Mutating a minibinder against the Holliday junction resolvase RecU

Target, RecU: MKISPRNRGQRFEQMVDLANHTYRLKRIAHVRKTFPESKIQRDRSGKILKHWFERSGGLDYMGTVDGRFIAFDAKSTRKNYLSVDKVSDEQYTELRRVLDFGGVSFLLVHFELHSETYLLEAEDALRWRNSTERKSIPIEWFRERQTHRIYSRNGLILDYLDPIAEELAFKSTKSHTSED

Starting binder: MSEEIEKLLEQITKLMIKLFEIVEKQGDGDDAEVEFNIEEGTIYLKARDDSELEKIFKKLKKLFKKLKKAQ

Predicted starting complex, target first:
């Protein structure tokens, strides 16, 4: 029996998938998961030499909430910190690009041993990446930002839109009808 | 969405929270597998034996089937 980091990532992604399904059924958000691209290399006769899946460097989840574009990735760890390197250069680029085009981008960060989940805004993720003295974000930093902690509530296993509800509502006509 | 579907999702969510908490606290939780498919009404679990986990999993299997039929 071997330990597989893939199983840990899959479990957290299952939580996100259930939340996304629930958001869709409640008509709160429509969020889709992207898939790695299938690649095939063939010889001159057309026979398959290699078949593999090539991940783009982008964010795994994207969708809309009241007409606003959101994009994010899900990160899970058994450590008491999030390594800056757990997020690829391509993912940092996409986090920034979404912001530059007026969207909302972020990371969902799950600390397995504590069953704690946090929303990490793209600006904070980029700030940590650019720091020369800090290569990891300790769980204590996340805990100081309880407004960005994600809870299981409102019928959602991960109510991850809650920490950004005000940003999503900014300049929206829907914000003046808060009881819809 | 029907009231039945909402109630099923709430029940599934509560049990999935408990399931993930138990799995994540197991010492070899890295080997545990949890997969589900709402459209197919299926859930799969591979984890260390735990009597509470077994009860939760059995309930989830029934709830996922009910959810598929209600949709």
């Amino acid at each position: 029996m071997k330990i597989s980091p893939r199983n840990r990532g899959q479990r957290f992604e299952q939580m996100v998938d259930l939340a996304n399904h629930t958001y869709r059924l409640k008509r709160i958000a429509h969020v889709r998961k992207t898939f790695p691209e299938s690649k095939i290399q063939r010889d001159r006769s057309g026979k398959i030499l290699k078949h593999w899946f090539e991940r783009s460097g982008g964010l795994d989840y994207m969708g809309t909430v009241d007409g606003r574009f959101i994009a994010f990735d899900a990160k899970s760890t058994r450590k008491n910190y999030l390594s800056v390197d757990k997020v690829s250069d391509e993912q940092y680029t996409e986090l920034r690009r979404v912001l530059d085009f007026g969207g909302v981008s972020f990371l969902l960060v799950h600390f397995e041993l504590h069953s704690e989940t946090y929303l990490l805004e793209a600006e904070d993720a980029l700030r940590w990446r650019n720091s020369t003295e800090r290569k990891s974000i300790p769980i204590e930093w996340f805990r100081e930002r309880q407004t960005h902690r994600i809870y299981s509530r409102n019928g959602l296993i991960l109510d991850y839109l809650d920490p950004i509800a005000e940003e999503l509502a900014f300049k929206s006509t829907k914000s003046h009808t808060s009881e819809d | 969405m029907s009231e039945e579907i909402e109630k099923l999702l709430e029940q599934i969510t509560k049990l999935m929270i408990k399931l993930f908490e138990i799995v994540e606290k197991q010492g070899d939780g890295d080997d545990a597998e949890v997969e589900f498919n709402i459209e197919e009404g299926t859930i799969y679990l591979k984890a260390r034996d735990d009597s509470e986990l077994e009860k939760i999993f059995k309930k989830l299997k029934k709830l996922f089937k009910k959810l598929k039929k209600a949709q």

All structures and binding outcomes here were computed, and none has been measured.

The first design combined L9->Y, A32->D and I38->R, and its computed binding was far weaker than the starting binder's. L9 and I38 had rested against target L25 and H21, while the backbone of A32 hydrogen-bonded to target R11. The mutant had no reliable pose, so the damage could not be traced to any one mutation.

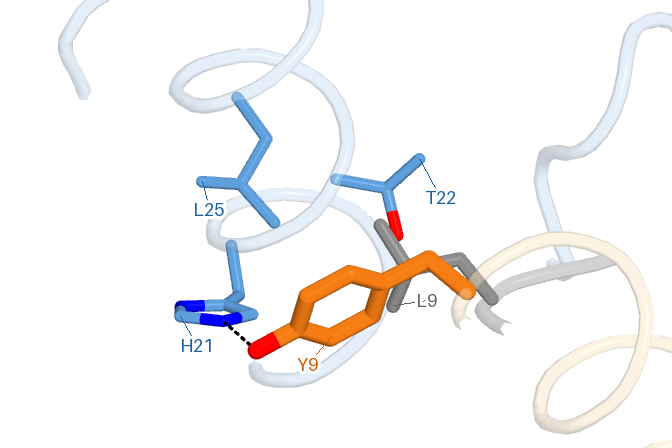
L9->Y beside target H21, T22 and L25, with the old side chain gray, the new one orange and target residues blue. Here and below, any dashes link polar atoms that lie close in one sampled model; only those that persist from model to model count as bonds in the text.

M1->F, D28->V and D30->Y came next, a probable major impairment. M1 had lain against target L25 and K26, D28 had no steady partner, and D30 formed a salt bridge with target R8. No trustworthy complex emerged. Removing acids from a loop facing arginines was a plausible cause, and the starting binder stayed the incumbent.

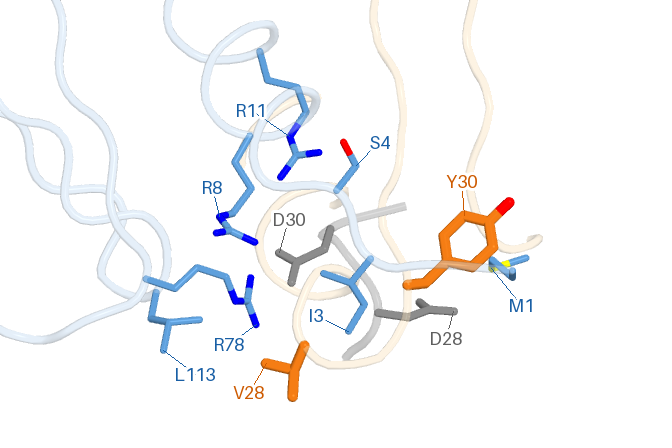
D30->Y and D28->V, laid onto the earlier pose, near target R8, R11 and R78.

Computationally, the binder carrying T13->F, G29->T and F36->Y bound much less favorably than the incumbent. T13, in the first helix, had touched target L156 and I157, G29 gave a backbone hydrogen bond to target R11, and F36 lay against target Q14 and L18. Each replacement was larger, so crowding was possible, but the docking was too uncertain to tell.

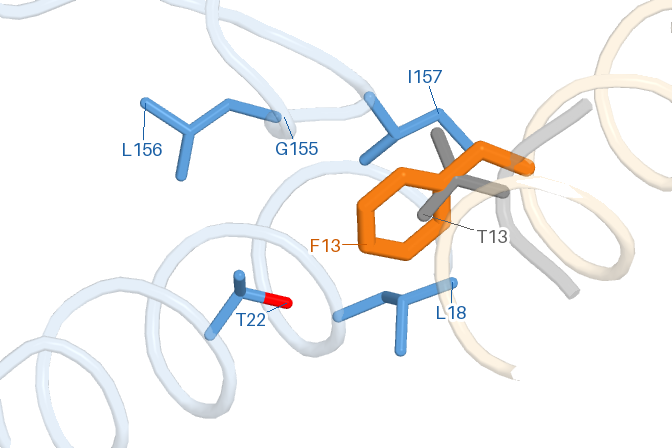
T13->F among target L18, T22, L156 and I157.

When V23->I was modeled, the complex was stabilized, and this design became the incumbent. Oddly, the larger side chain only grazed target R11, which valine had packed against. Nearby, binder E24 traded hydrogen bonds with target H110 and S115 for salt bridges with R8 and R11, and the backbone of binder A32 gained a hydrogen bond to target N7. The benefit seemed to be indirect.

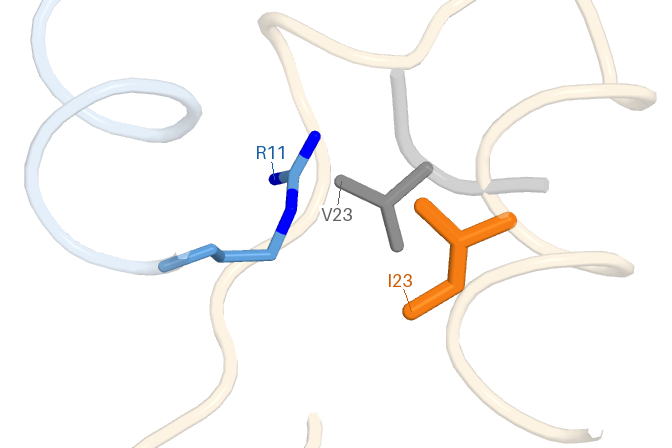
V23->I next to target R11.

For E33->D, in the binder's first strand, the computation gave weaker binding. The shorter acid sat more closely against target N7, but binder D30 lost its backbone hydrogen bond to that residue. Binder E24 also gave up its salt bridges with target R8 and R11, regaining only the bond to S115. Those losses apparently outweighed the gains, and E33 stayed.

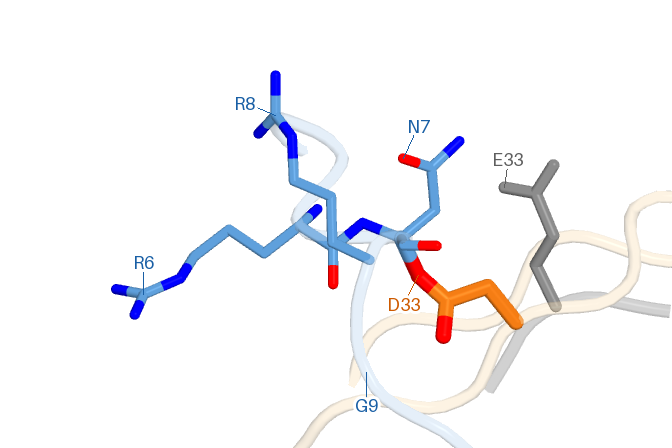
E33->D beside target R6, N7, R8 and G9.

Putting in L9->D, E24->W and I38->N was a probable severe setback, and the design was dropped. L9 had packed against target T22 and L25, and I38 against H21, while E24 paired with target R8 and R11. No dependable pose was found. The set put polar groups at hydrophobic contacts and a bulky ring at a charged one, and either mismatch could have hurt.

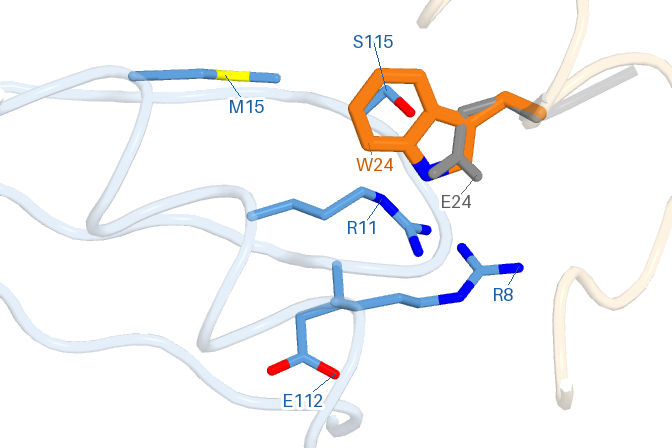
E24->W, laid onto the earlier pose, near target R8, R11, E112 and S115.

With D30->F, D31->E and Q71->E, the binder was predicted to bind less favorably than the incumbent. D30 had formed salt bridges with target R8 and R78, whereas F30 merely brushed R8, as did E31. The C-terminal E71 gained a hydrogen bond to target H21 and contact with L25. However, the binder shifted, G29 lost its bond to target R11, and E24 swung from the arginines to target H110 and S115. Lost charge pairing probably contributed, and none of this was kept.

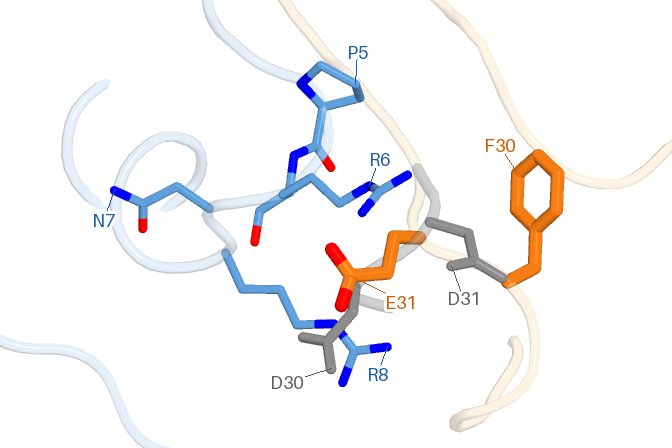
D30->F and D31->E near target N7 and R8, with the old binder laid onto the new pose.

Modeling F20->Y, E24->Q and A32->L greatly destabilized the complex, so these too were discarded. F20 had nestled against target R11, M15 and I157, a largely nonpolar spot that might not accommodate a hydroxyl. Q24 lacked the charge for E24's salt bridges, and L32 added bulk where the backbone had bonded to target N7 and R11. Without a credible pose, these remained guesses.

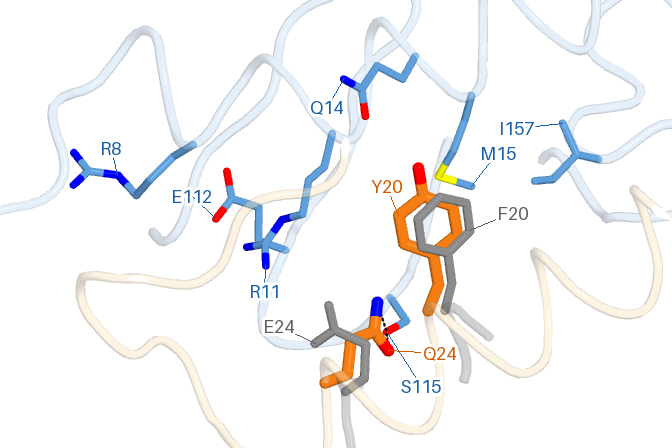
F20->Y and E24->Q near target R8, R11, M15 and I157.

Computed binding for L9->P, M16->Q and A32->V was far weaker, leaving the incumbent in place. Proline tends to break helices and here replaced a contact with target T22 and L25. Glutamine put a polar amide where M16 had met target L18, and valine added branching at the loop position bonded to target N7 and R11. The binder could not be placed with any certainty.

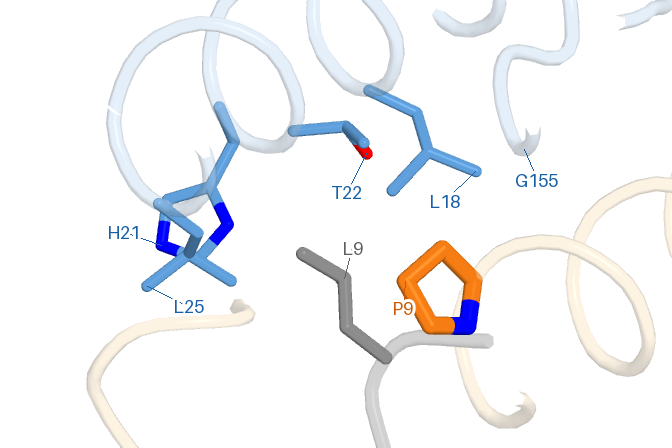
L9->P beside target L18, H21, T22 and L25.

L9->W, G29->E and D31->F made a probable improvement and were all carried forward. Where leucine had reached target T22 and L25, tryptophan also covered L18 and H21 and hydrogen-bonded to T22, as suits a broad ring with an NH donor. E29 kept the backbone bond to target R11 and added salt bridges with R11 and R78, despite approaching the like-charged target E112. F31 found no steady partner.

The pose shifted too. Binder E24 returned to target H110 and S115 and the backbone of binder V34 bonded to target Q14, while the binder's salt bridges from E24 and D30 to target R8 disappeared. W9 and E29 looked like the useful changes, though neither was tested alone.

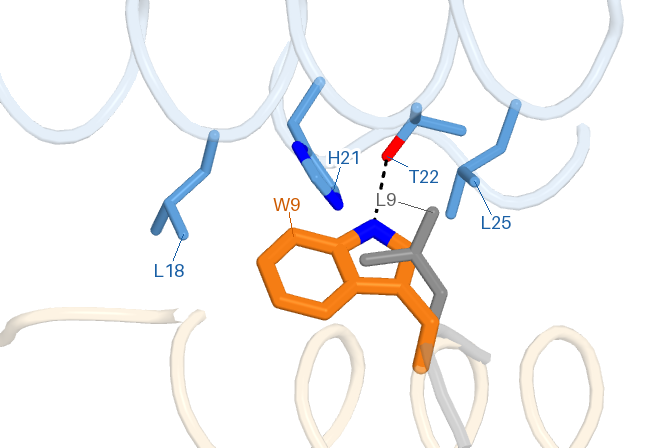
L9->W against target L18, H21, T22 and L25.

Computationally, the I17->Q mutant bound far less favorably than the new incumbent and was rejected. I17, on the first helix, had packed against target S152 and I157, and with glutamine there no convincing pose remained. As this was a lone mutation, the blame was clear. The likely reason was that a polar amide made a poor partner for the target's isoleucine.

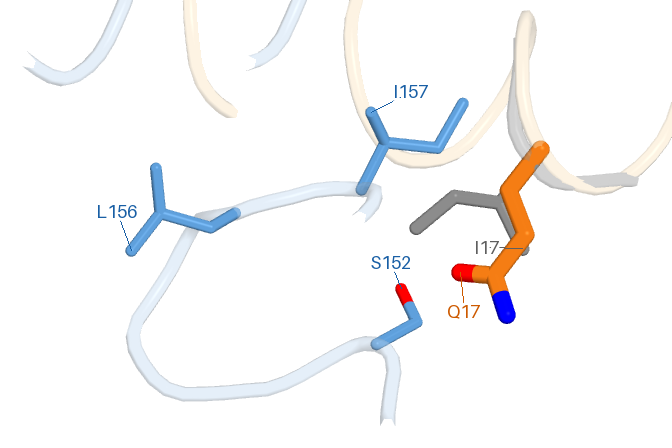
I17->Q near target S152, L156 and I157.

When W9->L, E24->D and E35->N were modeled together, the complex was strongly destabilized, and the incumbent stood. Leucine retained only target L25 from tryptophan's broad footprint. D24 bonded to target S115 but no longer to H110, and N35 only skimmed target Q10, to which E35 had hydrogen-bonded. The binder moved, and its I23 came off target R11. All three side chains were smaller, and each lost contact.

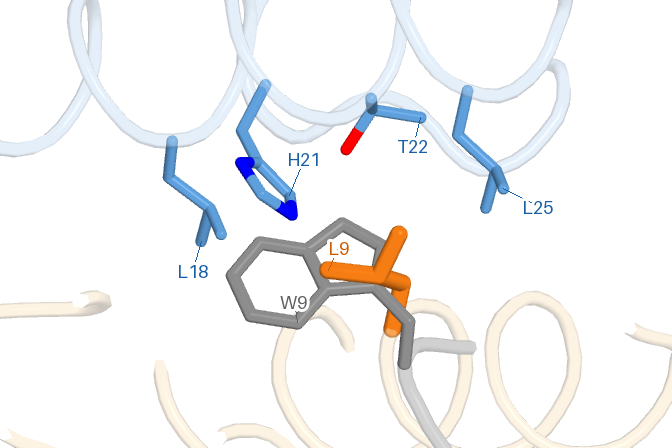
W9->L beside target L18, H21, T22 and L25.

The calculation for M16->I, E29->A and E33->D gave much weaker binding, and they were set aside. Alanine could not form E29's salt bridges with target R11 and R78, and isoleucine put a branched side chain at M16's contact with target L18. E33 had only grazed target R6 and R11, though shortening it had hurt earlier. No reliable complex was available to separate these effects.

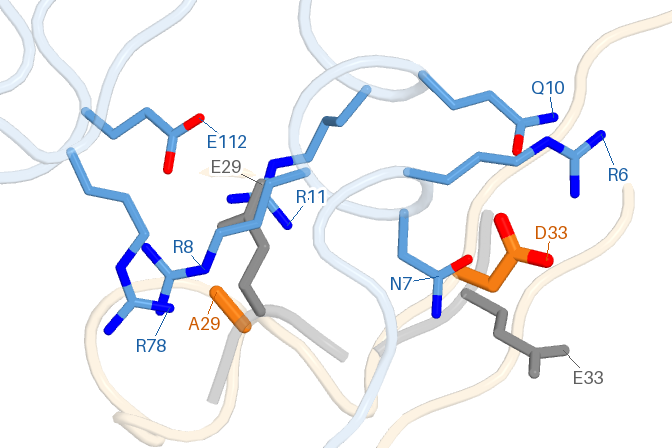
E29->A and E33->D near target N7, R8, R11 and R78.

M16->W, E33->W and E35->Y amounted to a probable large impairment and were not adopted. W16 touched target I157 as well as L18, and W33 reached target S115, but Y35 lost the hydrogen bond to target Q10 and found nothing steady in its place. The binder docked in a different pose, so the new aromatic contacts were not simply additions to the old interface.

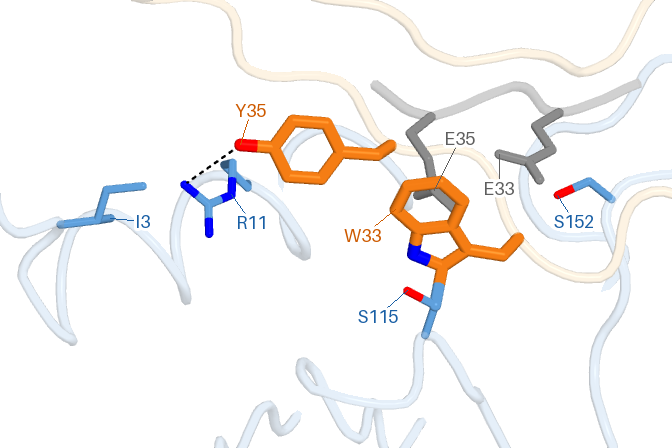
E33->W and E35->Y with target R11, S115 and S152, the old binder laid onto the new pose.

The binder carrying E24->D alone was predicted to bind much less favorably, so glutamate stayed. E24 had hydrogen-bonded to target H110 and S115 and lain against E112. Aspartate instead formed a salt bridge with target R11, and binder I23 lost its packing on that arginine. Since the charge was unchanged, reach appeared to matter. This mutation might also have explained much of the earlier loss when it accompanied W9->L and E35->N.

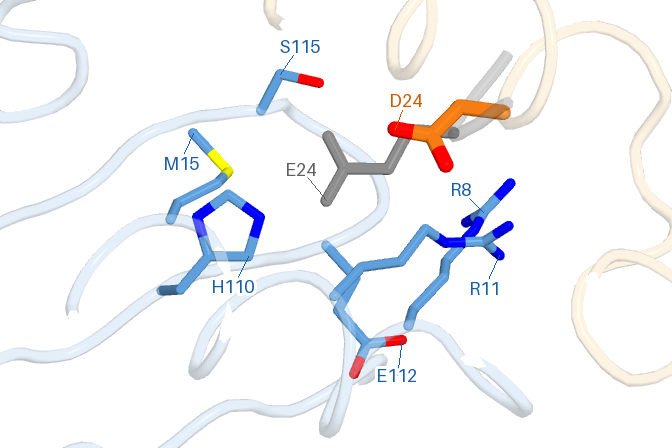
E24->D among target R11, H110, E112 and S115.

In the model with F31->D, E35->N and A47->N, the complex was stabilized, and the design became the incumbent. Restoring aspartate at loop position 31 turned a residue with no steady contact into a salt bridge partner for target R11. N35 preserved the hydrogen bond to target Q10, and position 47 had no lasting contact before or after. The new charge pair was the likeliest contributor, although it was not isolated.

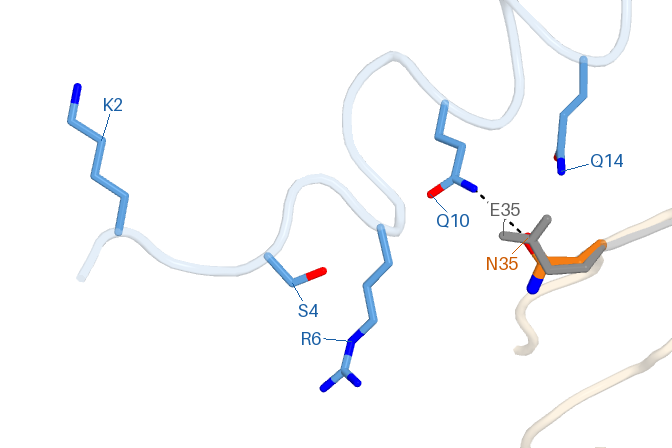
E35->N near target Q10 and Q14.

That design was the best overall, predicted to bind far better than the starting binder and with a confidently modeled interface. Its net mutations were L9->W, V23->I, G29->E, E35->N and A47->N.

Final binder: MSEEIEKLWEQITKLMIKLFEIIEKQGDEDDAEVNFNIEEGTIYLKNRDDSELEKIFKKLKKLFKKLKKAQ

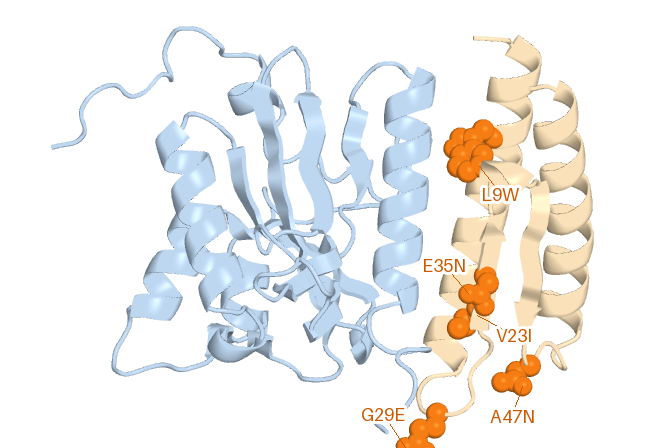
The whole final complex, with the target pale blue, the binder pale orange and side chains differing from the start as orange spheres.

On RecU, the predictions favored a hydrophobic face on the binder's first helix: W9 across target L18, H21, T22 and L25, M16 on L18, I17 on S152 and I157, F20 on R11, M15 and I157, and I23 by R11. Binder F36 and I38 extended that face onto target Q14, L18 and H21, with the backbone of V34 and the polar N35 hydrogen-bonding to target Q14 and Q10.

They also favored full-length glutamate at binder position 24, which ended up reaching target H110 and S115, and an acidic loop facing the target's arginines. The exact pairings varied: in the final model, binder D28 met target R78 and D31 met R11, while E29 no longer held a steady contact.

The changes most clearly disfavored were glutamine at binder position 17 and shortening E24 or, less severely, E33. Stripping acids from the loop and adding several bulky residues at once generally scored poorly in the predictions too, but that evidence came from combined mutations and was less certain.